Substitutions in a nanobody directed at an HP0495 family protein

The target, an HP0495 family protein from Desulfogranum: MKKKTLNIPVEGCKPEISYPCLWQYKIIGTDRDSIIDAVMDLLPTTDHLLANSHTSSGGRYVSMNLELVVQSEEQRLSLYDQLVKNPVIKIVL

The starting nanobody: QVQLQESGGGLVQAGGSLRLSCAASGSIPSANSMTWYRQAPGKQREWVATMIPAGITYYASSVEGRFTLSRDNAKNTVYLQMNSLKPEDTAVYYCNLKTPDNKYWGQGTQVTVSS

Predicted structure:
């Protein structure tokens, strides 16, 4: 089953994403350079933009915005999972 | 199979400049990224800079504004221009090539920055 459907008997909203599409992840951790190195290891041959976006209150956390064109839901969800599992990354939004 | 050859290391006074080269040979996929790491004696390996396939570059906080990556596609060579060198930049510098299937490492080139 690829996704929830628009034609379910119960009137429900099933968001569908048309691929390829531009996607953003917000990546939060404690060390900017480690986050960048980790992202480069996960996306060694895929073009992306990775930029600082915000330092959290107290300066203990850094937030980076990772933007890329995802080709499929499988890619989008797989990348999310790999980012979440990386020990230098605390939160992925 | 890819082989990497670093060159351009040496001894330089603080405030000086060096340009490192990483020449890649063999069957090199066009979709690749090139990264410089460095390791000083008694310290962990440190990420320095990366160029992704589109040519977008990223730099470690300690080198941003002083180091610049560039690429000569005709020579399959990536350069690290190192300006305003500090004694803290003293390390063995390694280049790393990542492709869809593999990661390759050079043997390293020594950079020594004297005060």

Residues are numbered sequentially along each chain, not by an antibody scheme. The site on the target comprises a helical stretch (Arg32, Asp33, Ile36, Asp37, Met40, Asp41), a loop from Pro44 to His48, and the strand residues Leu49 and Leu50. It mixes acidic side chains, hydrophobic patches and accessible backbone. The nanobody meets the helix largely with its framework and CDR3, and the loop and strand largely with CDR1 and CDR2. All structures here, and all verdicts on binding, come from computation rather than measurement.

Trial 1 makes A31K, N32Y, I52L and P53V, which together are predicted to leave affinity about unchanged. In the binder, Lys31 rests against target Thr45, Val53 takes over the proline's contact with that residue, and Tyr32 only grazes the loop. Leu52 keeps target His48 and also reaches Met40. However, binder Ala54 loses target Asp47 and binder Lys98 leaves target Pro44, so gains and losses may cancel. The starting design stays.

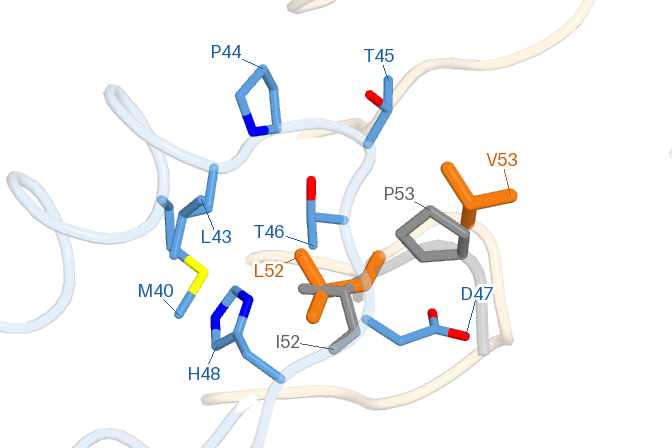
I52L and P53V near target Met40, Thr45 and His48, with old side chains in gray, new ones in orange and target residues in blue. Throughout, dashed lines are the polar contacts of just the one model drawn; the text goes by what most predictions agree on, which may be fewer bonds.

Trial 2 pairs I52T with K98H and is predicted to reduce affinity. Binder Ile52 lay against target His48, whereas the smaller, more polar threonine only brushes Met40. Nearby, binder Ala54 loses target Asp47, and binder Tyr58 loses its hydrogen bond to the target's His48 backbone. Binder His98 keeps the lysine's contacts with target Asp41 and Pro44, making position 52 the likelier cause. The pair is dropped.

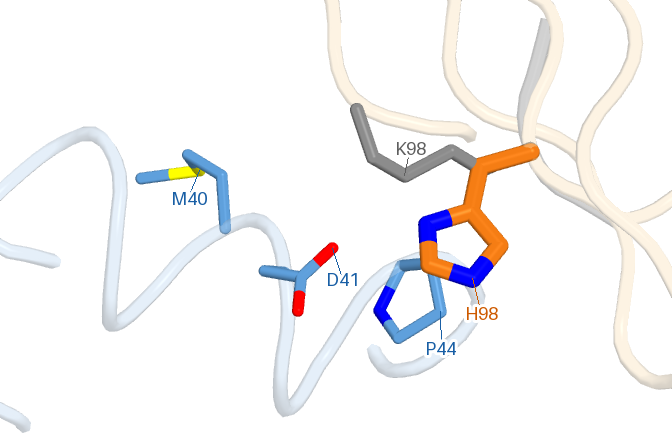
K98H beside target Met40, Asp41 and Pro44.

In trial 3, the S33K and K103T variant is modelled as a much weaker binder and is discarded. No reliable complex emerges, so only the old contacts offer clues. Binder Ser33 hydrogen-bonded to the backbone of target Pro44, where a long lysine may not fit. Binder Lys103 formed a salt bridge with target Asp41, which threonine cannot do. Either change could be responsible.

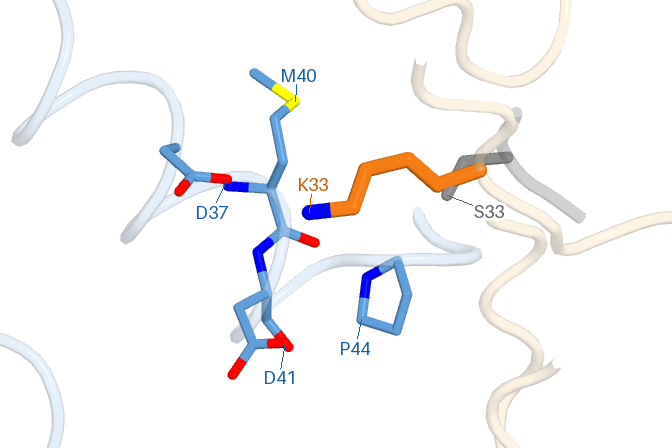
S33K laid onto the earlier design's pose, with target Asp37, Met40, Asp41 and Pro44.

Trial 4, K98H with P100T, seems to matter little for predicted binding. Binder His98 again lies against target Asp41 and Pro44. Thr100 has only a faint version of the proline's contact with target Thr45, while binder Ser33 gains packing and a backbone hydrogen bond with target Pro44. The tolerance of histidine here strengthens the suspicion that I52T caused the loss in trial 2. Neither substitution is kept.

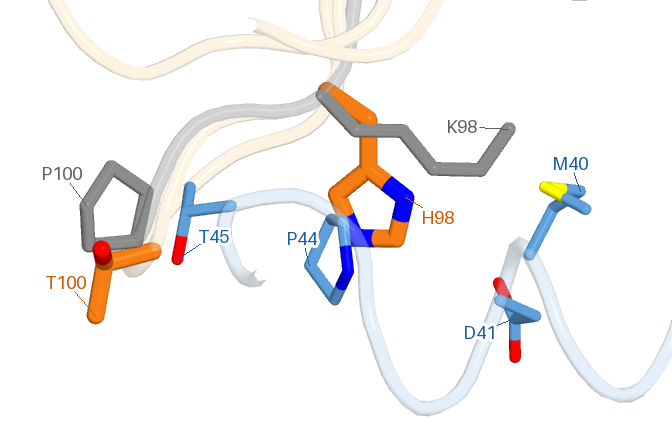
K98H and P100T with target Met40, Asp41, Pro44 and Thr45.

For I56F with K98R, in trial 5, predicted binding is lower. Binder Phe56 packs against target Leu49, which isoleucine hardly reached. Arg98 keeps the lysine's packing and adds salt bridges to target Asp37 and Asp41, and binder Ile52 picks up target Met40. These contacts look helpful and do not explain the decline. The starting design remains the best so far.

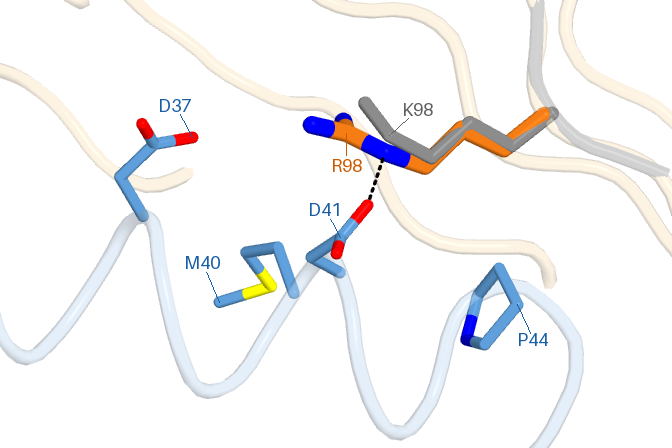
K98R with target Asp37, Met40, Asp41 and Pro44.

In trial 6, the computed effect of A54G with I56R is favorable. Binder Gly54 gives up the alanine's packing and backbone hydrogen bond with target Asp47. Arg56, replacing an isoleucine that scarcely met the target, lies along Leu49 and hydrogen-bonds to the His48 backbone. Binder Ser33 also gains a backbone hydrogen bond with target Pro44. Arginine's long stem and polar tip plausibly suit this edge of the strand, though glycine's flexibility may contribute. Both substitutions are carried forward.

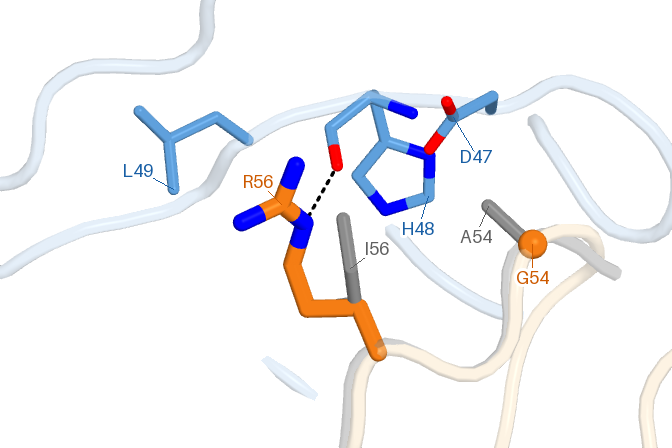
I56R and A54G with target Asp47, His48 and Leu49.

Trial 7 introduces S33G and P53R, which are predicted to decrease affinity sharply, with no trustworthy pose. Binder Ser33 held the backbone of target Pro44, and binder Pro53 rested on target Thr45. Glycine removes a side chain and may loosen CDR1, while arginine may be too large for the space beside the target loop. The best design so far is unchanged.

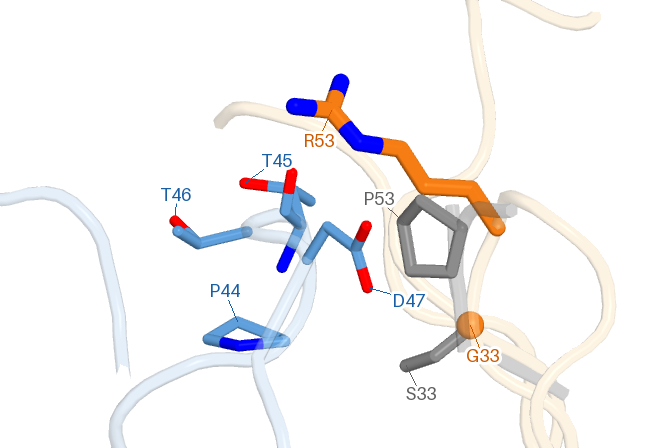
P53R and S33G laid onto the earlier design's pose, with the target loop from Pro44 to Asp47.

Trial 8, T50P with Y58I, is predicted to be strongly affinity-reducing and is set aside. The complex cannot be modelled with confidence. Binder Thr50 touched target Met40, and proline there could distort the nanobody's strand. Binder Tyr58 covered target Ile36, Met40 and Leu50 while hydrogen-bonding to the backbone of His48 and Leu50. Isoleucine is hydrophobic too, but has neither the ring's reach nor its hydroxyl.

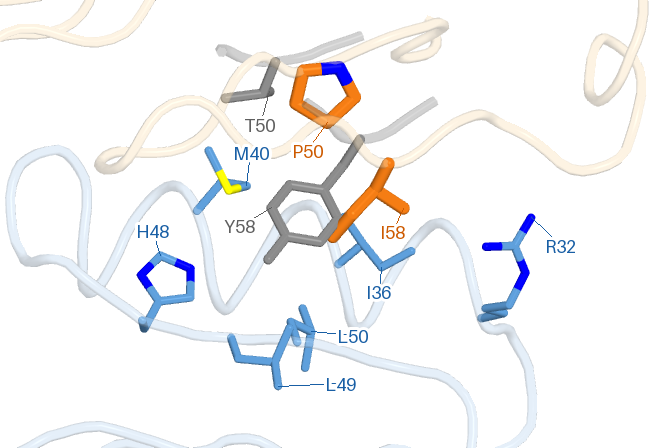
Y58I and T50P with target Ile36, Met40, His48 and Leu50.

The variant in trial 9, I52L with Y58S, behaves in the model as a severely compromised binder and is not kept. Binder Leu52 packs against target Met40 and His48, as in trial 1. Ser58 merely skims target Ile36 and Met40, and the tyrosine's hydrogen bonds are gone. Binder Ser33 and Ser61 also lose hydrogen bonds to target Pro44 and Arg32, respectively. Since leucine was tolerated in the earlier combination, the missing tyrosine is the probable cause.

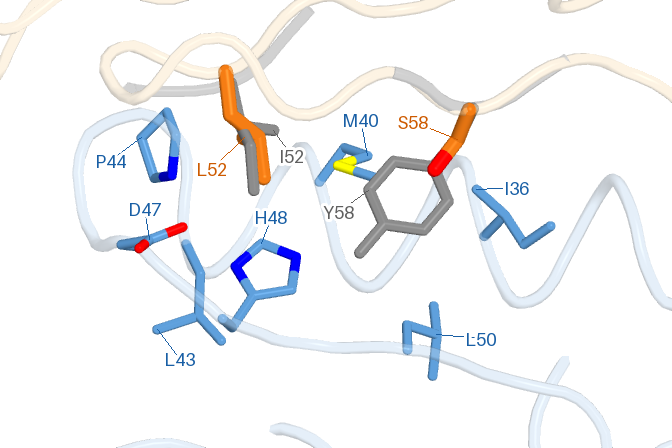
I52L and Y58S with target Ile36, Met40, His48 and Leu50.

Trial 10, A31Y with Y58V, seems to hurt predicted binding badly and yields no dependable pose. Binder Ala31 hardly touched target Thr45, so little contact is forfeited there, although a tyrosine could crowd the loop. Binder Val58 is probably too short to span the target's hydrophobic patch, and its side chain cannot hydrogen-bond. Both substitutions are dropped.

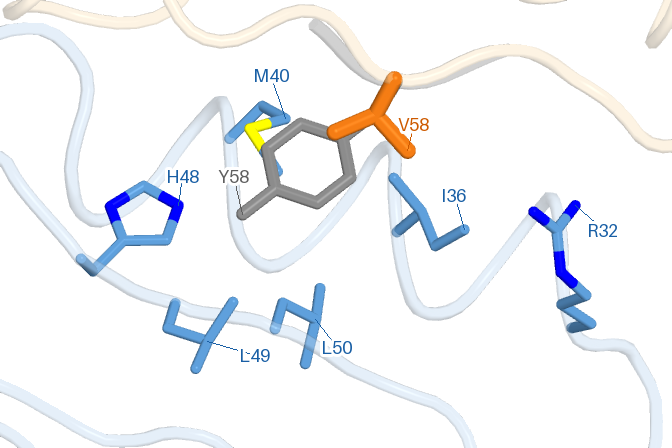
Y58V laid onto the earlier design's pose, with target Ile36, Met40, His48 and Leu50.

For S33L with Y58Q, in trial 11, expected binding is far lower, again without a credible complex. Leucine puts bulk where the binder's small serine met target Pro44. Glutamine can form hydrogen bonds, but offers no aromatic face to target Ile36, Met40 and Leu50. Either could account for the loss, and the design from trial 6 stands.

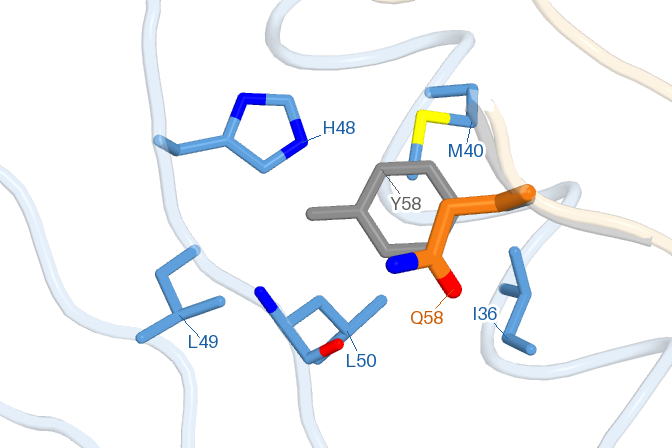
Y58Q laid onto the earlier design's pose, with target Ile36, Met40, His48 and Leu50.

In trial 12, the predicted effect of A31K, N32Y, S33A and P53V is favorable. Binder Ala33 loses the serine's side-chain hydrogen bond, but keeps the backbone bond to target Pro44 and packs against it. Binder Tyr32 and Val53 both rest on target Thr45, while Lys31 stays peripheral. Binder Ile52 gains target Met40, and Lys98 trades its contact with target Pro44 for a salt bridge to Asp41. Binder Tyr58 loses its bond to target His48.

A closer fit around the target loop may explain the gain. Three of these substitutions appeared in trial 1, but alongside I52L and in a different parent, so S33A cannot take sole credit. All four are carried forward.

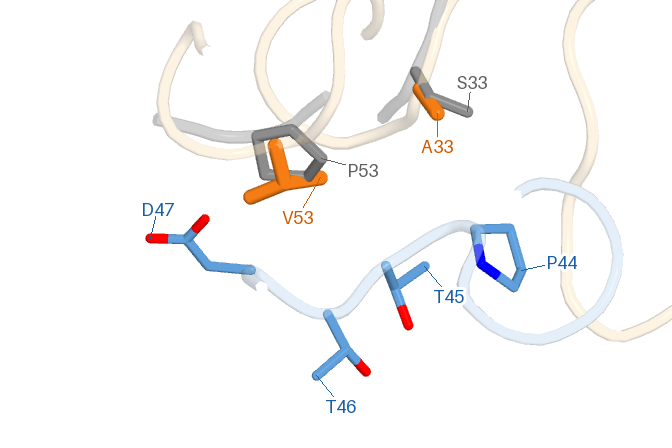
P53V and S33A with target Pro44, Thr45, Thr46 and Asp47.

Trial 13 makes Y32W and K103N, which are predicted to weaken binding greatly. Despite its size, binder Trp32 only grazes the target loop where tyrosine packed against Thr45. Neutral Asn103 loses the salt bridge to target Asp41 and finds no lasting replacement. Binder Ala33 also loses its backbone bond to target Pro44, and Ile52 leaves target Met40. Contacts gained by binder Lys31, Tyr58 and Lys98 apparently do not compensate, and the pair is dropped.

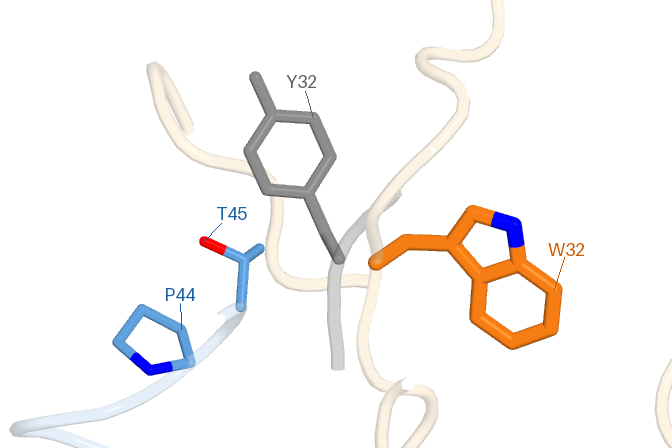
Y32W beside target Pro44 and Thr45.

Trial 14, R56Q with K103F, is computed to be strongly affinity-reducing. In the best design so far, binder Arg56 forms a salt bridge with target Asp47 as well as contacting His48 and Leu49, and glutamine keeps none of this. Binder Phe103 touches target Asp41 but cannot pair with its charge. Removing positive charges that face aspartates is a likely explanation, although their shares cannot be separated. Neither substitution is kept.

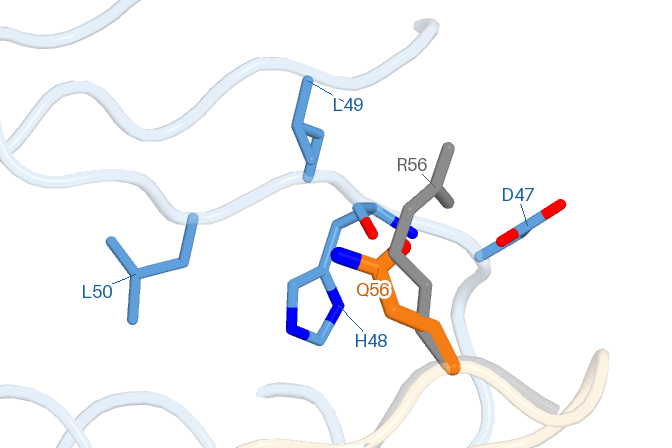
R56Q with target Asp47, His48, Leu49 and Leu50.

In trial 15, the K31E and V53I variant is modelled as a weaker binder. Binder Glu31 reaches target Thr45 but brings negative charge toward an acidic site. The longer Ile53 lies against target Asp47 instead of Thr45. Binder Tyr32 also leaves target Thr45 and Ile52 leaves Met40, although Tyr58 regains its bond to target His48. Charge or shifted packing could be responsible, and the design from trial 12 stays.

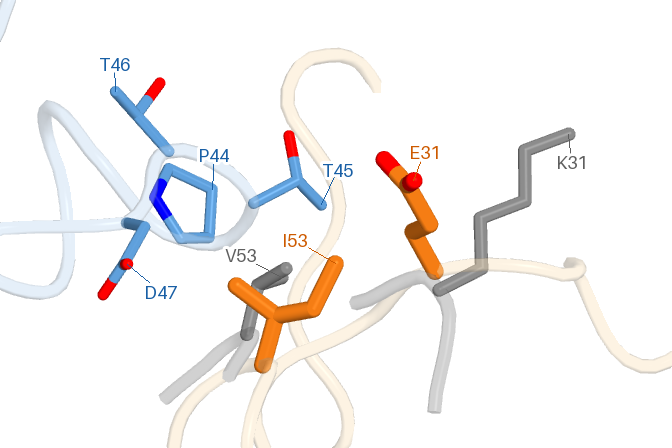
V53I and K31E with the target loop from Pro44 to Asp47.

Trial 16, I28D with T99H, seems to help predicted binding. Binder position 28 makes no steady contact before or after, and His99 only brushes target Pro44, as threonine did. The neighboring binder Lys98 gains packing against target Met40 and Pro44. An indirect adjustment of the binder's loops is possible, but the substituted residues' own contacts do not explain the gain. Both substitutions are kept.

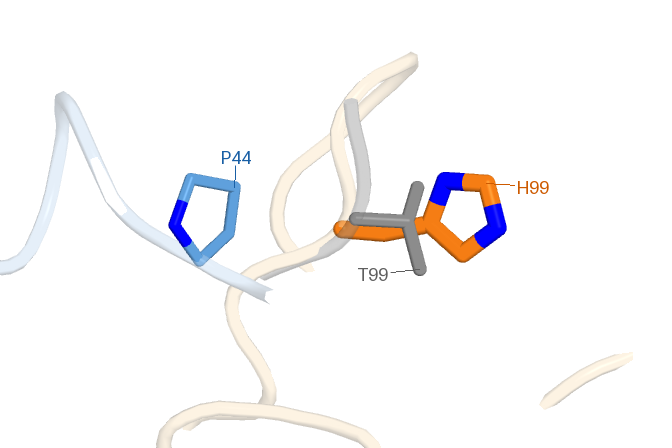
T99H beside target Pro44.

The best design overall carries I28D, A31K, N32Y, S33A, P53V, A54G, I56R and T99H. It has a confidently modelled interface and is predicted to bind far better than the starting nanobody.

Its sequence: QVQLQESGGGLVQAGGSLRLSCAASGSDPSKYAMTWYRQAPGKQREWVATMIVGGRTYYASSVEGRFTLSRDNAKNTVYLQMNSLKPEDTAVYYCNLKHPDNKYWGQGTQVTVSS

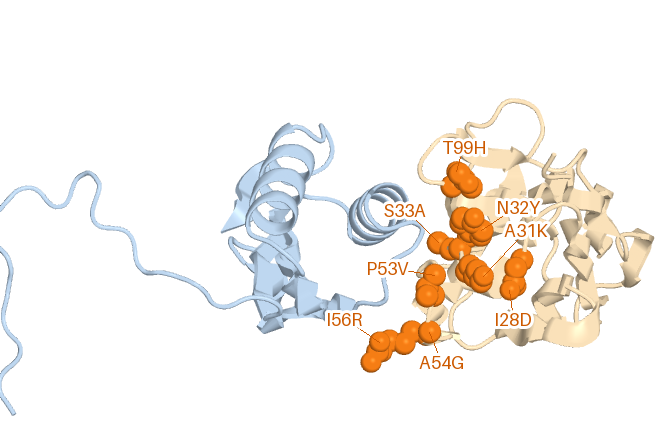
The whole final complex, with the target in pale blue, the binder in pale orange and the side chains that differ from the start as orange spheres.

The predictions favor a binder that covers the target's hydrophobic patch and places positive charges opposite its aspartates. Binder Tyr58 suits target Ile36, Met40 and Leu50, with Ile52 or a similar hydrophobic residue beside it. Binder Arg56 faces target Asp47, Lys98 faces Asp37 and Asp41, and Lys103 faces Asp41. At the target's Pro44 and Thr45, the favored arrangement is a small Ala33 with Tyr32, Val53 and Pro100 close by. Binder Tyr37, Trp47, Tyr59, Ser61 and Glu64 hold the target helix, but were never varied.

The predictions argue against replacing binder Tyr58 or Lys103, neutralizing Arg56, putting a small polar residue at 52, or using glycine or a large side chain at 33. These inferences all rest on combined substitutions. Extra contacts alone are no guarantee, since the variant with Phe56 and Arg98 gains salt bridges and is still predicted to bind less well.